Client: My site on the CRISPR-associated endoribonuclease Cas2 is a stretch of largely hydrophobic strands mixed with charged residues. How does a binder cover the greasy surface while satisfying the charges?

The target: MYLIIVYDIKVERVNKVKSFLRQNLYWIQNSVFEGEVTKSEYNYILSELKKIVDENEDSIIIYKFRTDNAMKKEIIGIEKSPIGEIL

My starting 70-residue minibinder: MVEEVERASRAFEAAKGKGPEAPRKALKEFLRLLEKYHKENGEEETEETKEVAKELFKFFLSIREALRAQ

Structure prediction before any mutation:
């Protein structure tokens, strides 16, 4: 499956999120990471991100593209519009 | 919605050789279309929604290729 991750994280935690995502995915620009992952890798990434973020303040949106052309959206924390955050 | 994605993809293909701003703008448009996709379709998995998702992913891959070339 393929992930596109867009985030808006408070400064206290943002560097930890970036460091984790760099180990597992590719930075494309601003607050956007992308990459191909297995189901096990996805579950691991989701679990670790939930340990770092404050779900009352932070926003992570995960777009998941499957090989059968199904697309899903997962949210950690609050949902924020990604357009303003990626510029 | 397939037509809207195809138009955005064609506009990007026409513009991508004309400077570094084209891929950045295309990524913003791609994310807008993703938001629109989920707003209109939710988690519905039909032939139609899968066709849109396929075109969205193709558009993303062309943007990624252009950004890597910079």
């Amino acid at each position: 499956m393929y992930l596109i991750i867009v985030y808006d994280i408070k400064v206290e935690r943002v560097n930890k999120v970036k460091s984790f995502l760099r180990q597992n995915l590719y930075w494309i620009q601003n607050s956007v990471f992308e990459g191909e992952v297995t189901k096990s890798e996805y579950n691991y990434i989701l679990s670790e991100l939930k340990k770092i973020v404050d779900e009352n303040e932070d926003s992570i949106i995960i777009y998941k593209f499957r090989t059968d052309n199904a697309m899903k959206k997962e949210i950690i924390g609050i949902e924020k519009s990604p357009i303003g955050e990626i510029l | 919605m397939v037509e809207e994605v195809e138009r955005a993809s064609r506009a990007f293909e026409a513009a991508k050789g004309k400077g570094p701003e084209a891929p950045r703008k295309a990524l913003k448009e791609f994310l807008r279309l993703l938001e629109k996709y989920h707003k209109e379709n939710g988690e519905e998995e039909t032939e139609e929604t899968k066709e849109v998702a396929k075109e969205l992913f193709k558009f993303f891959l062309s943007i990624r290729e252009a950004l890597r070339a910079q």

Consultant: It lays nonpolar side chains from helices 2 and 3 across the strands, while charged residues in and near the connecting loop form salt bridges. All structures and binding effects here are computed, and would need confirming by experiment.

Client: Were the binder to carry L67F, how would it fare?

Consultant: Likely on par in predicted binding. On helix 3, Leu67 rests against target Ile28. The ring also reaches target Gln29, but binder Arg64 loses touch with Ile28, perhaps an even trade. The starting design remains the current lead.

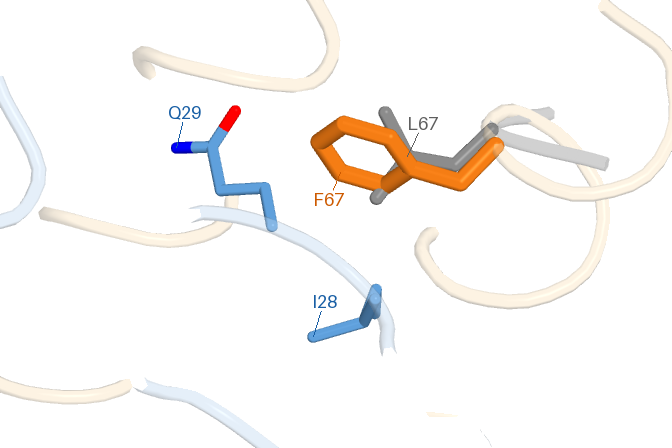
L67F beside target Ile28 and Gln29, with the old side chain gray, the new one orange and target residues blue. The close-ups each come from a single predicted structure, whose polar contacts are dashed; the discussion ignores those that don't recur across predictions.

Client: Is L34I+Y37W worth it?

Consultant: Not for binding; no change is expected. On helix 2, Ile34 keeps leucine's contacts with target Tyr63 and Met71 and adds Phe65, while Trp37 meets Met71 just as tyrosine does. Both mutations largely preserve the chemistry, and neither is kept.

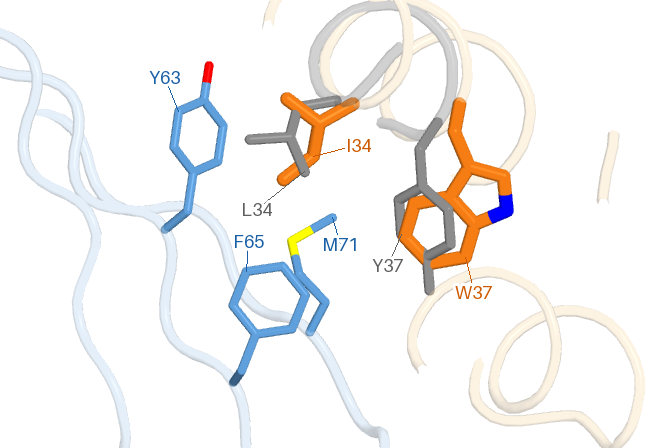
L34I+Y37W with target Tyr63, Phe65 and Met71.

Client: Does K50R+F60D tend to improve or spoil binding?

Consultant: It is predicted to spoil it badly, leaving no reliable bound arrangement. In the current lead, helix 3 pairs Lys50 with target Asp68 and sets Phe60 against target Tyr2, Ile4, Ile28 and Glu34. A carboxylate among nonpolar groups and beside a glutamate is plausibly costly, though the two mutations aren't separated.

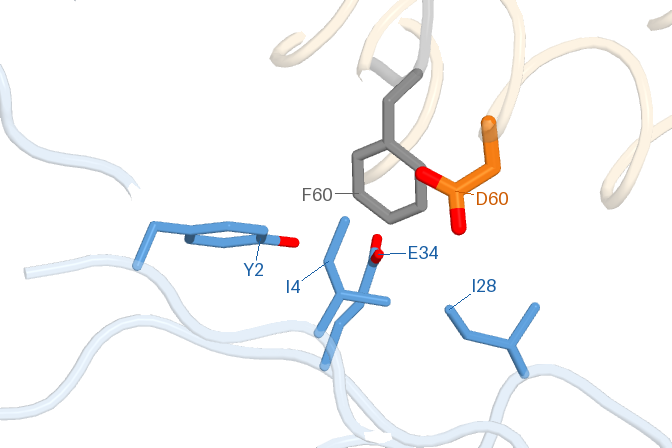
F60D with target Tyr2, Ile4, Ile28 and Glu34.

Client: How would R24S compare with the current lead?

Consultant: About level, by prediction. Arg24 on helix 2 leans on target Gln29, and serine hydrogen-bonds to it instead, so a long, charged side chain seems unnecessary.

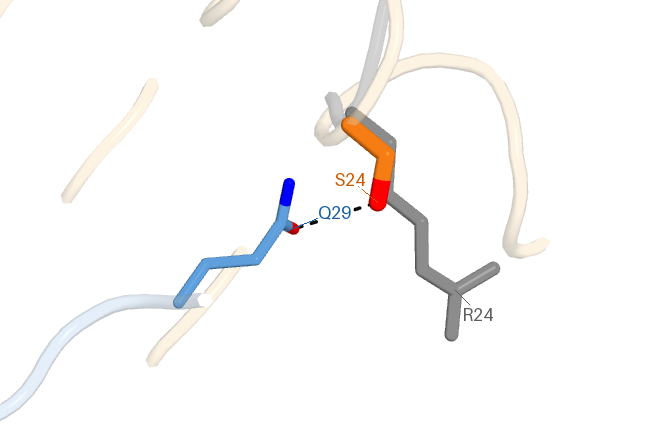
R24S beside target Gln29.

Client: I'm thinking about E35D+A53S. Worth it?

Consultant: Not for binding, which is expected to hold steady. On helix 3, Ser53 turns alanine's glancing contact into a hydrogen bond to the backbone of target Asn69. On helix 2, Glu35 only grazes the target, while Asp35 sits near the like charge of target Glu79. The effects may cancel.

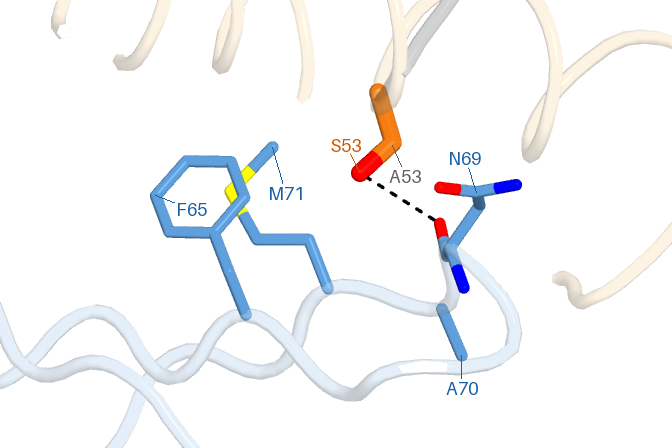
A53S with target Phe65, Asn69, Ala70 and Met71.

Client: Would L31F+E40L help or hurt?

Consultant: It is predicted to help, and this design becomes the current lead. Both mutations lie on helix 2. Leu31 touches target Ile86, whereas Phe31 nestles among target Ile4, Val6, Val32, Tyr63, Pro82, Ile83 and Leu87, apparently filling a hydrophobic pocket between strands and loop. Binder position 40 makes no lasting contact either way, but its contribution can't be excluded.

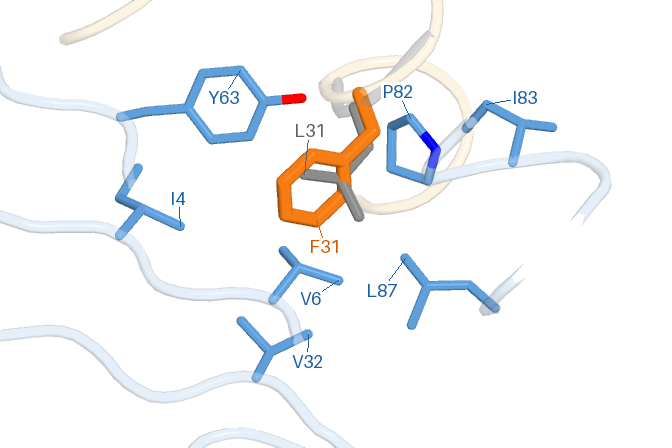
L31F among target Ile4, Val6, Val32, Tyr63, Pro82, Ile83 and Leu87.

Client: Were the current lead to carry F31L+E35D, how would it fare?

Consultant: Likely worse, the predictions say. Leu31 merely brushes the pocket that the ring occupies. Binder Glu35, in the current lead, hydrogen-bonds to target Tyr63 and pairs with Lys73; the shorter aspartate loses both and lies near target Glu79. Either mutation could be responsible.

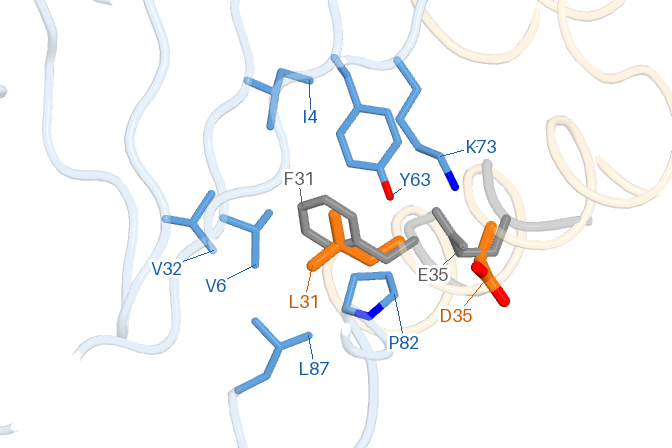
F31L+E35D with target Ile4, Val6, Val32, Tyr63, Lys73, Pro82 and Leu87.

Client: Is F31L+L67F worth making?

Consultant: Probably not; binding is predicted to fall. Leu31 retains only target Pro82, while Phe67 again spans target Ile28 and Gln29. Since L67F alone is neutral in the starting design, the underfilled pocket is the likelier cause.

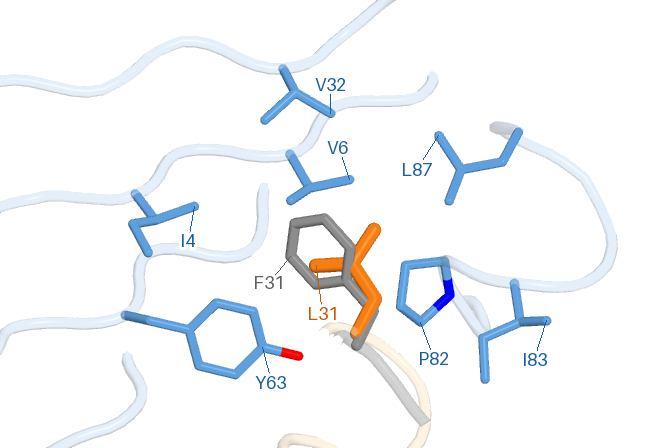
F31L among target Ile4, Val6, Val32, Tyr63, Pro82, Ile83 and Leu87.

Client: Does R24K improve or spoil binding?

Consultant: It seems to do neither, as modelled. Lysine keeps the charge and settles against target Gln29, which arginine only skims in the current lead. Binder Arg64 also gains a salt bridge to target Glu34, without evident benefit.

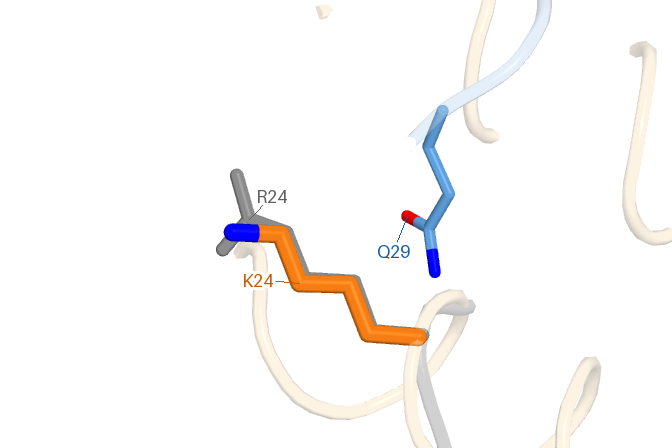
R24K beside target Gln29.

Client: How would a design with R32P+K50R fare?

Consultant: Likely worse in computed binding. Pro32 touches target Ile83 as arginine does, but proline lacks a backbone amide hydrogen and may disturb helix 2. Arg50 stays against target Asn69 yet loses lysine's salt bridge to Asp68 and its contact with Ala70. Both changes could contribute.

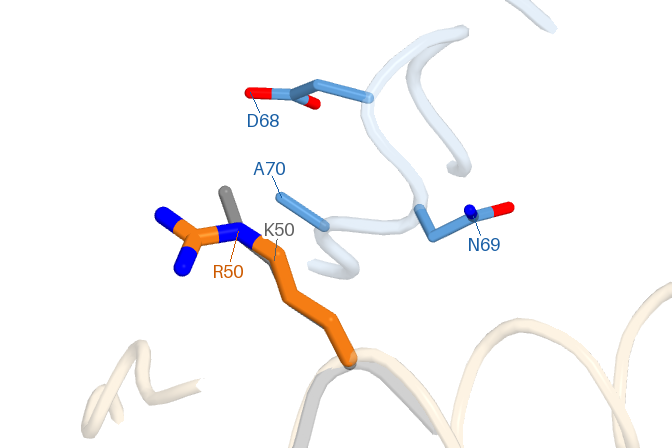
K50R with target Asp68, Asn69 and Ala70.

Client: What about F31W? Worth it?

Consultant: No change in binding is expected. Tryptophan occupies much the same pocket, trading target Pro82 for Ile86 and adding a hydrogen bond to Gln29. The pocket appears to accept either aromatic side chain, and the binder keeps Phe31.

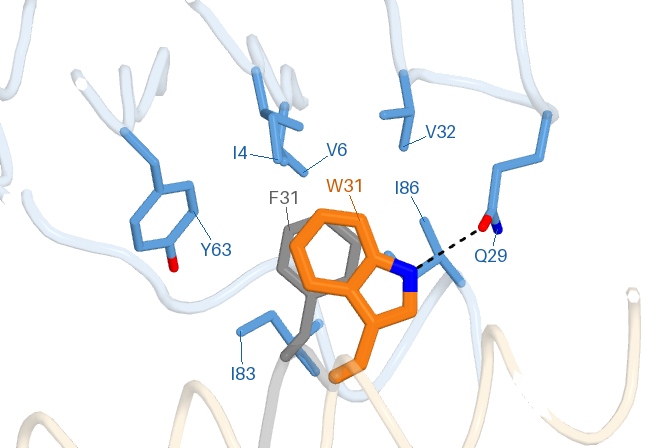
F31W among target Ile4, Val6, Gln29, Val32, Tyr63, Ile83 and Ile86.

Client: Does H38F+E47P tend to strengthen or weaken binding?

Consultant: It is predicted to strengthen it, so both mutations join the current lead. On helix 2, Phe38 keeps histidine's contacts with target Tyr63, Met71 and Lys73 and adds Lys72; a nonpolar ring may better suit the methionine and the lysines' hydrocarbon stems. Glu43 in the binder's loop gains a hydrogen bond to the backbone of target Lys73. Binder position 47 has no stable contact before or after, though proline might steady the start of helix 3. The credit belongs to the pair.

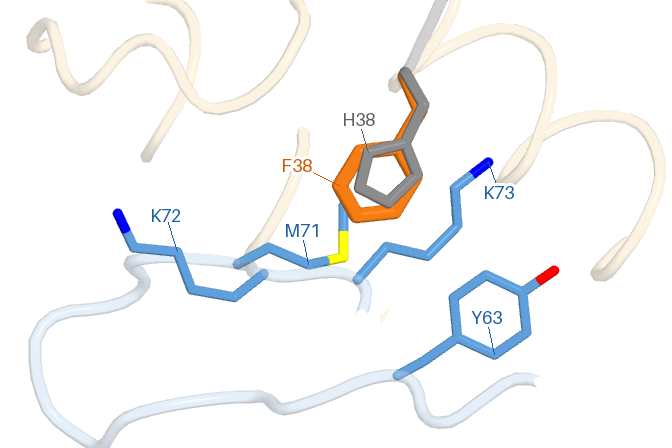
H38F with target Tyr63, Met71, Lys72 and Lys73.

Client: Were the binder to carry F31P+E45F, where would it stand?

Consultant: Far below the current lead, by prediction. Pro31 gives up all of the pocket except target Pro82 and may kink helix 2. In the binder's loop, Phe45 lies against target Asp68 and Ala70 but cannot replace glutamate's salt bridges to Arg66 and Lys72. Binder Lys50 also loses its bridge to Asp68. Losing packing and charge pairing together may explain the size of the drop.

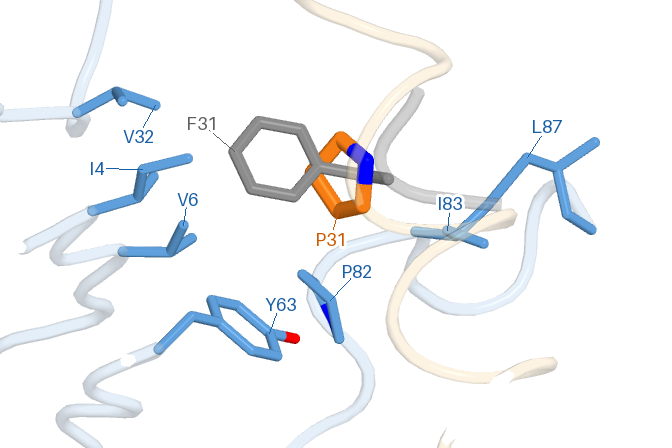
F31P among target Ile4, Val6, Val32, Tyr63, Pro82, Ile83 and Leu87.

Client: Would E35W+K50S be worthwhile?

Consultant: Probably not; weaker binding is expected. Trp35 lies along target residues Glu79 to Pro82, abandoning glutamate's polar links to Tyr63 and Lys73. Ser50 hydrogen-bonds to the backbone of target Ala70 but forfeits the Asp68 salt bridge. The new contacts seem not to repay the lost charge pairs.

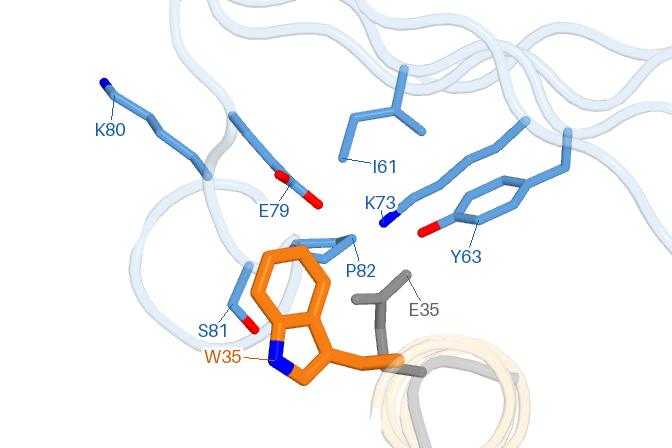
E35W with target Ile61, Tyr63, Lys73, Glu79, Lys80, Ser81 and Pro82.

Client: Does R64K+L67G improve binding or spoil it?

Consultant: It tends to spoil it in the predictions. On helix 3, Lys64 keeps the hydrogen bond to target Tyr2 and pairs with Glu34, while binder Arg68 loses its own bridge to that glutamate. Neither Lys64 nor Gly67 retains contact with target Ile28. Uncovering that isoleucine may be costly, and glycine may also loosen the helix.

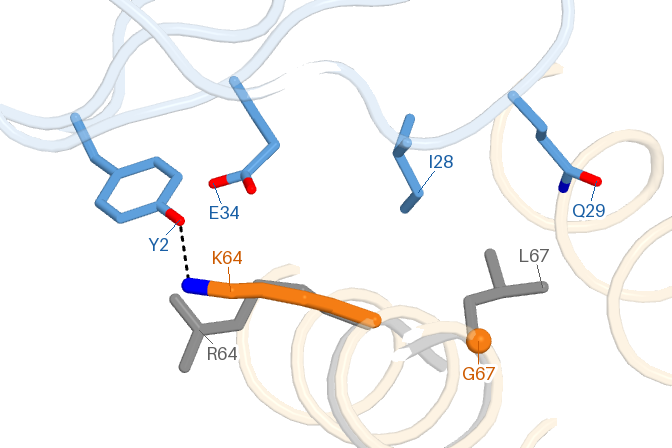
R64K+L67G with target Tyr2, Ile28, Gln29 and Glu34.

Client: How would Y37S fare against the current lead?

Consultant: Likely better in predicted binding, so it is kept. Tyr37 on helix 2 rests on target Met71, which serine hardly reaches, so the local contacts don't explain the gain. Elsewhere, binder Phe30 meets target Phe65, binder Ala53 meets target Asn69, and binder Lys50 hydrogen-bonds to the backbone of target Asp68. Removing bulk may let the helices settle closer.

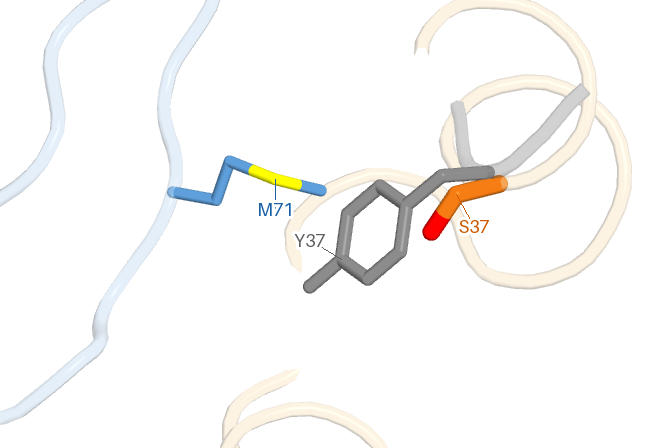
Y37S beside target Met71.

Client: Which design comes out best overall?

Consultant: The one carrying L31F+Y37S+H38F+E40L+E47P. It is predicted to bind far better than the start, with a confidently modelled interface.

Its sequence: MVEEVERASRAFEAAKGKGPEAPRKALKEFFRLLEKSFKLNGEEETPETKEVAKELFKFFLSIREALRAQ

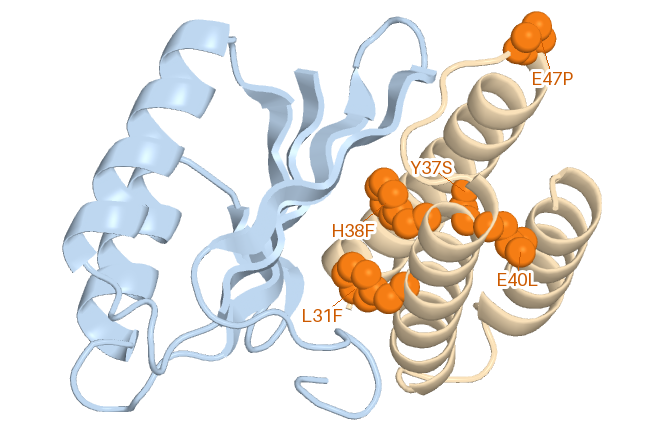
The whole final complex, with the target pale blue, the binder pale orange and the side chains that differ from the start as orange spheres.

Client: So what does this target want from a binder?

Consultant: The predictions favor aromatic cover for its hydrophobic strands. That means phenylalanine or tryptophan at binder position 31, in the pocket around target Ile4, Val6 and Val32, with binder Phe30, Phe57 and Phe60 covering neighboring surface. They also favor Phe38 together with Pro47, and a small serine over a bulky ring at 37. Binder position 34 accepts leucine or isoleucine, 67 takes leucine or phenylalanine against target Ile28, and 24 is tolerant.

Around that core, the favored designs match charges: binder Glu35 with target Lys73, binder Glu45 with target Arg66 and Lys72, binder Lys50 with target Asp68, and binder Arg64 and Arg68 with target Glu34.

The predictions argue against shrinking binder position 31, placing an acid at 60, putting proline within helix 2, uncovering target Ile28, or trading away salt bridges. Those warnings are inferences, since each comes from designs with paired mutations.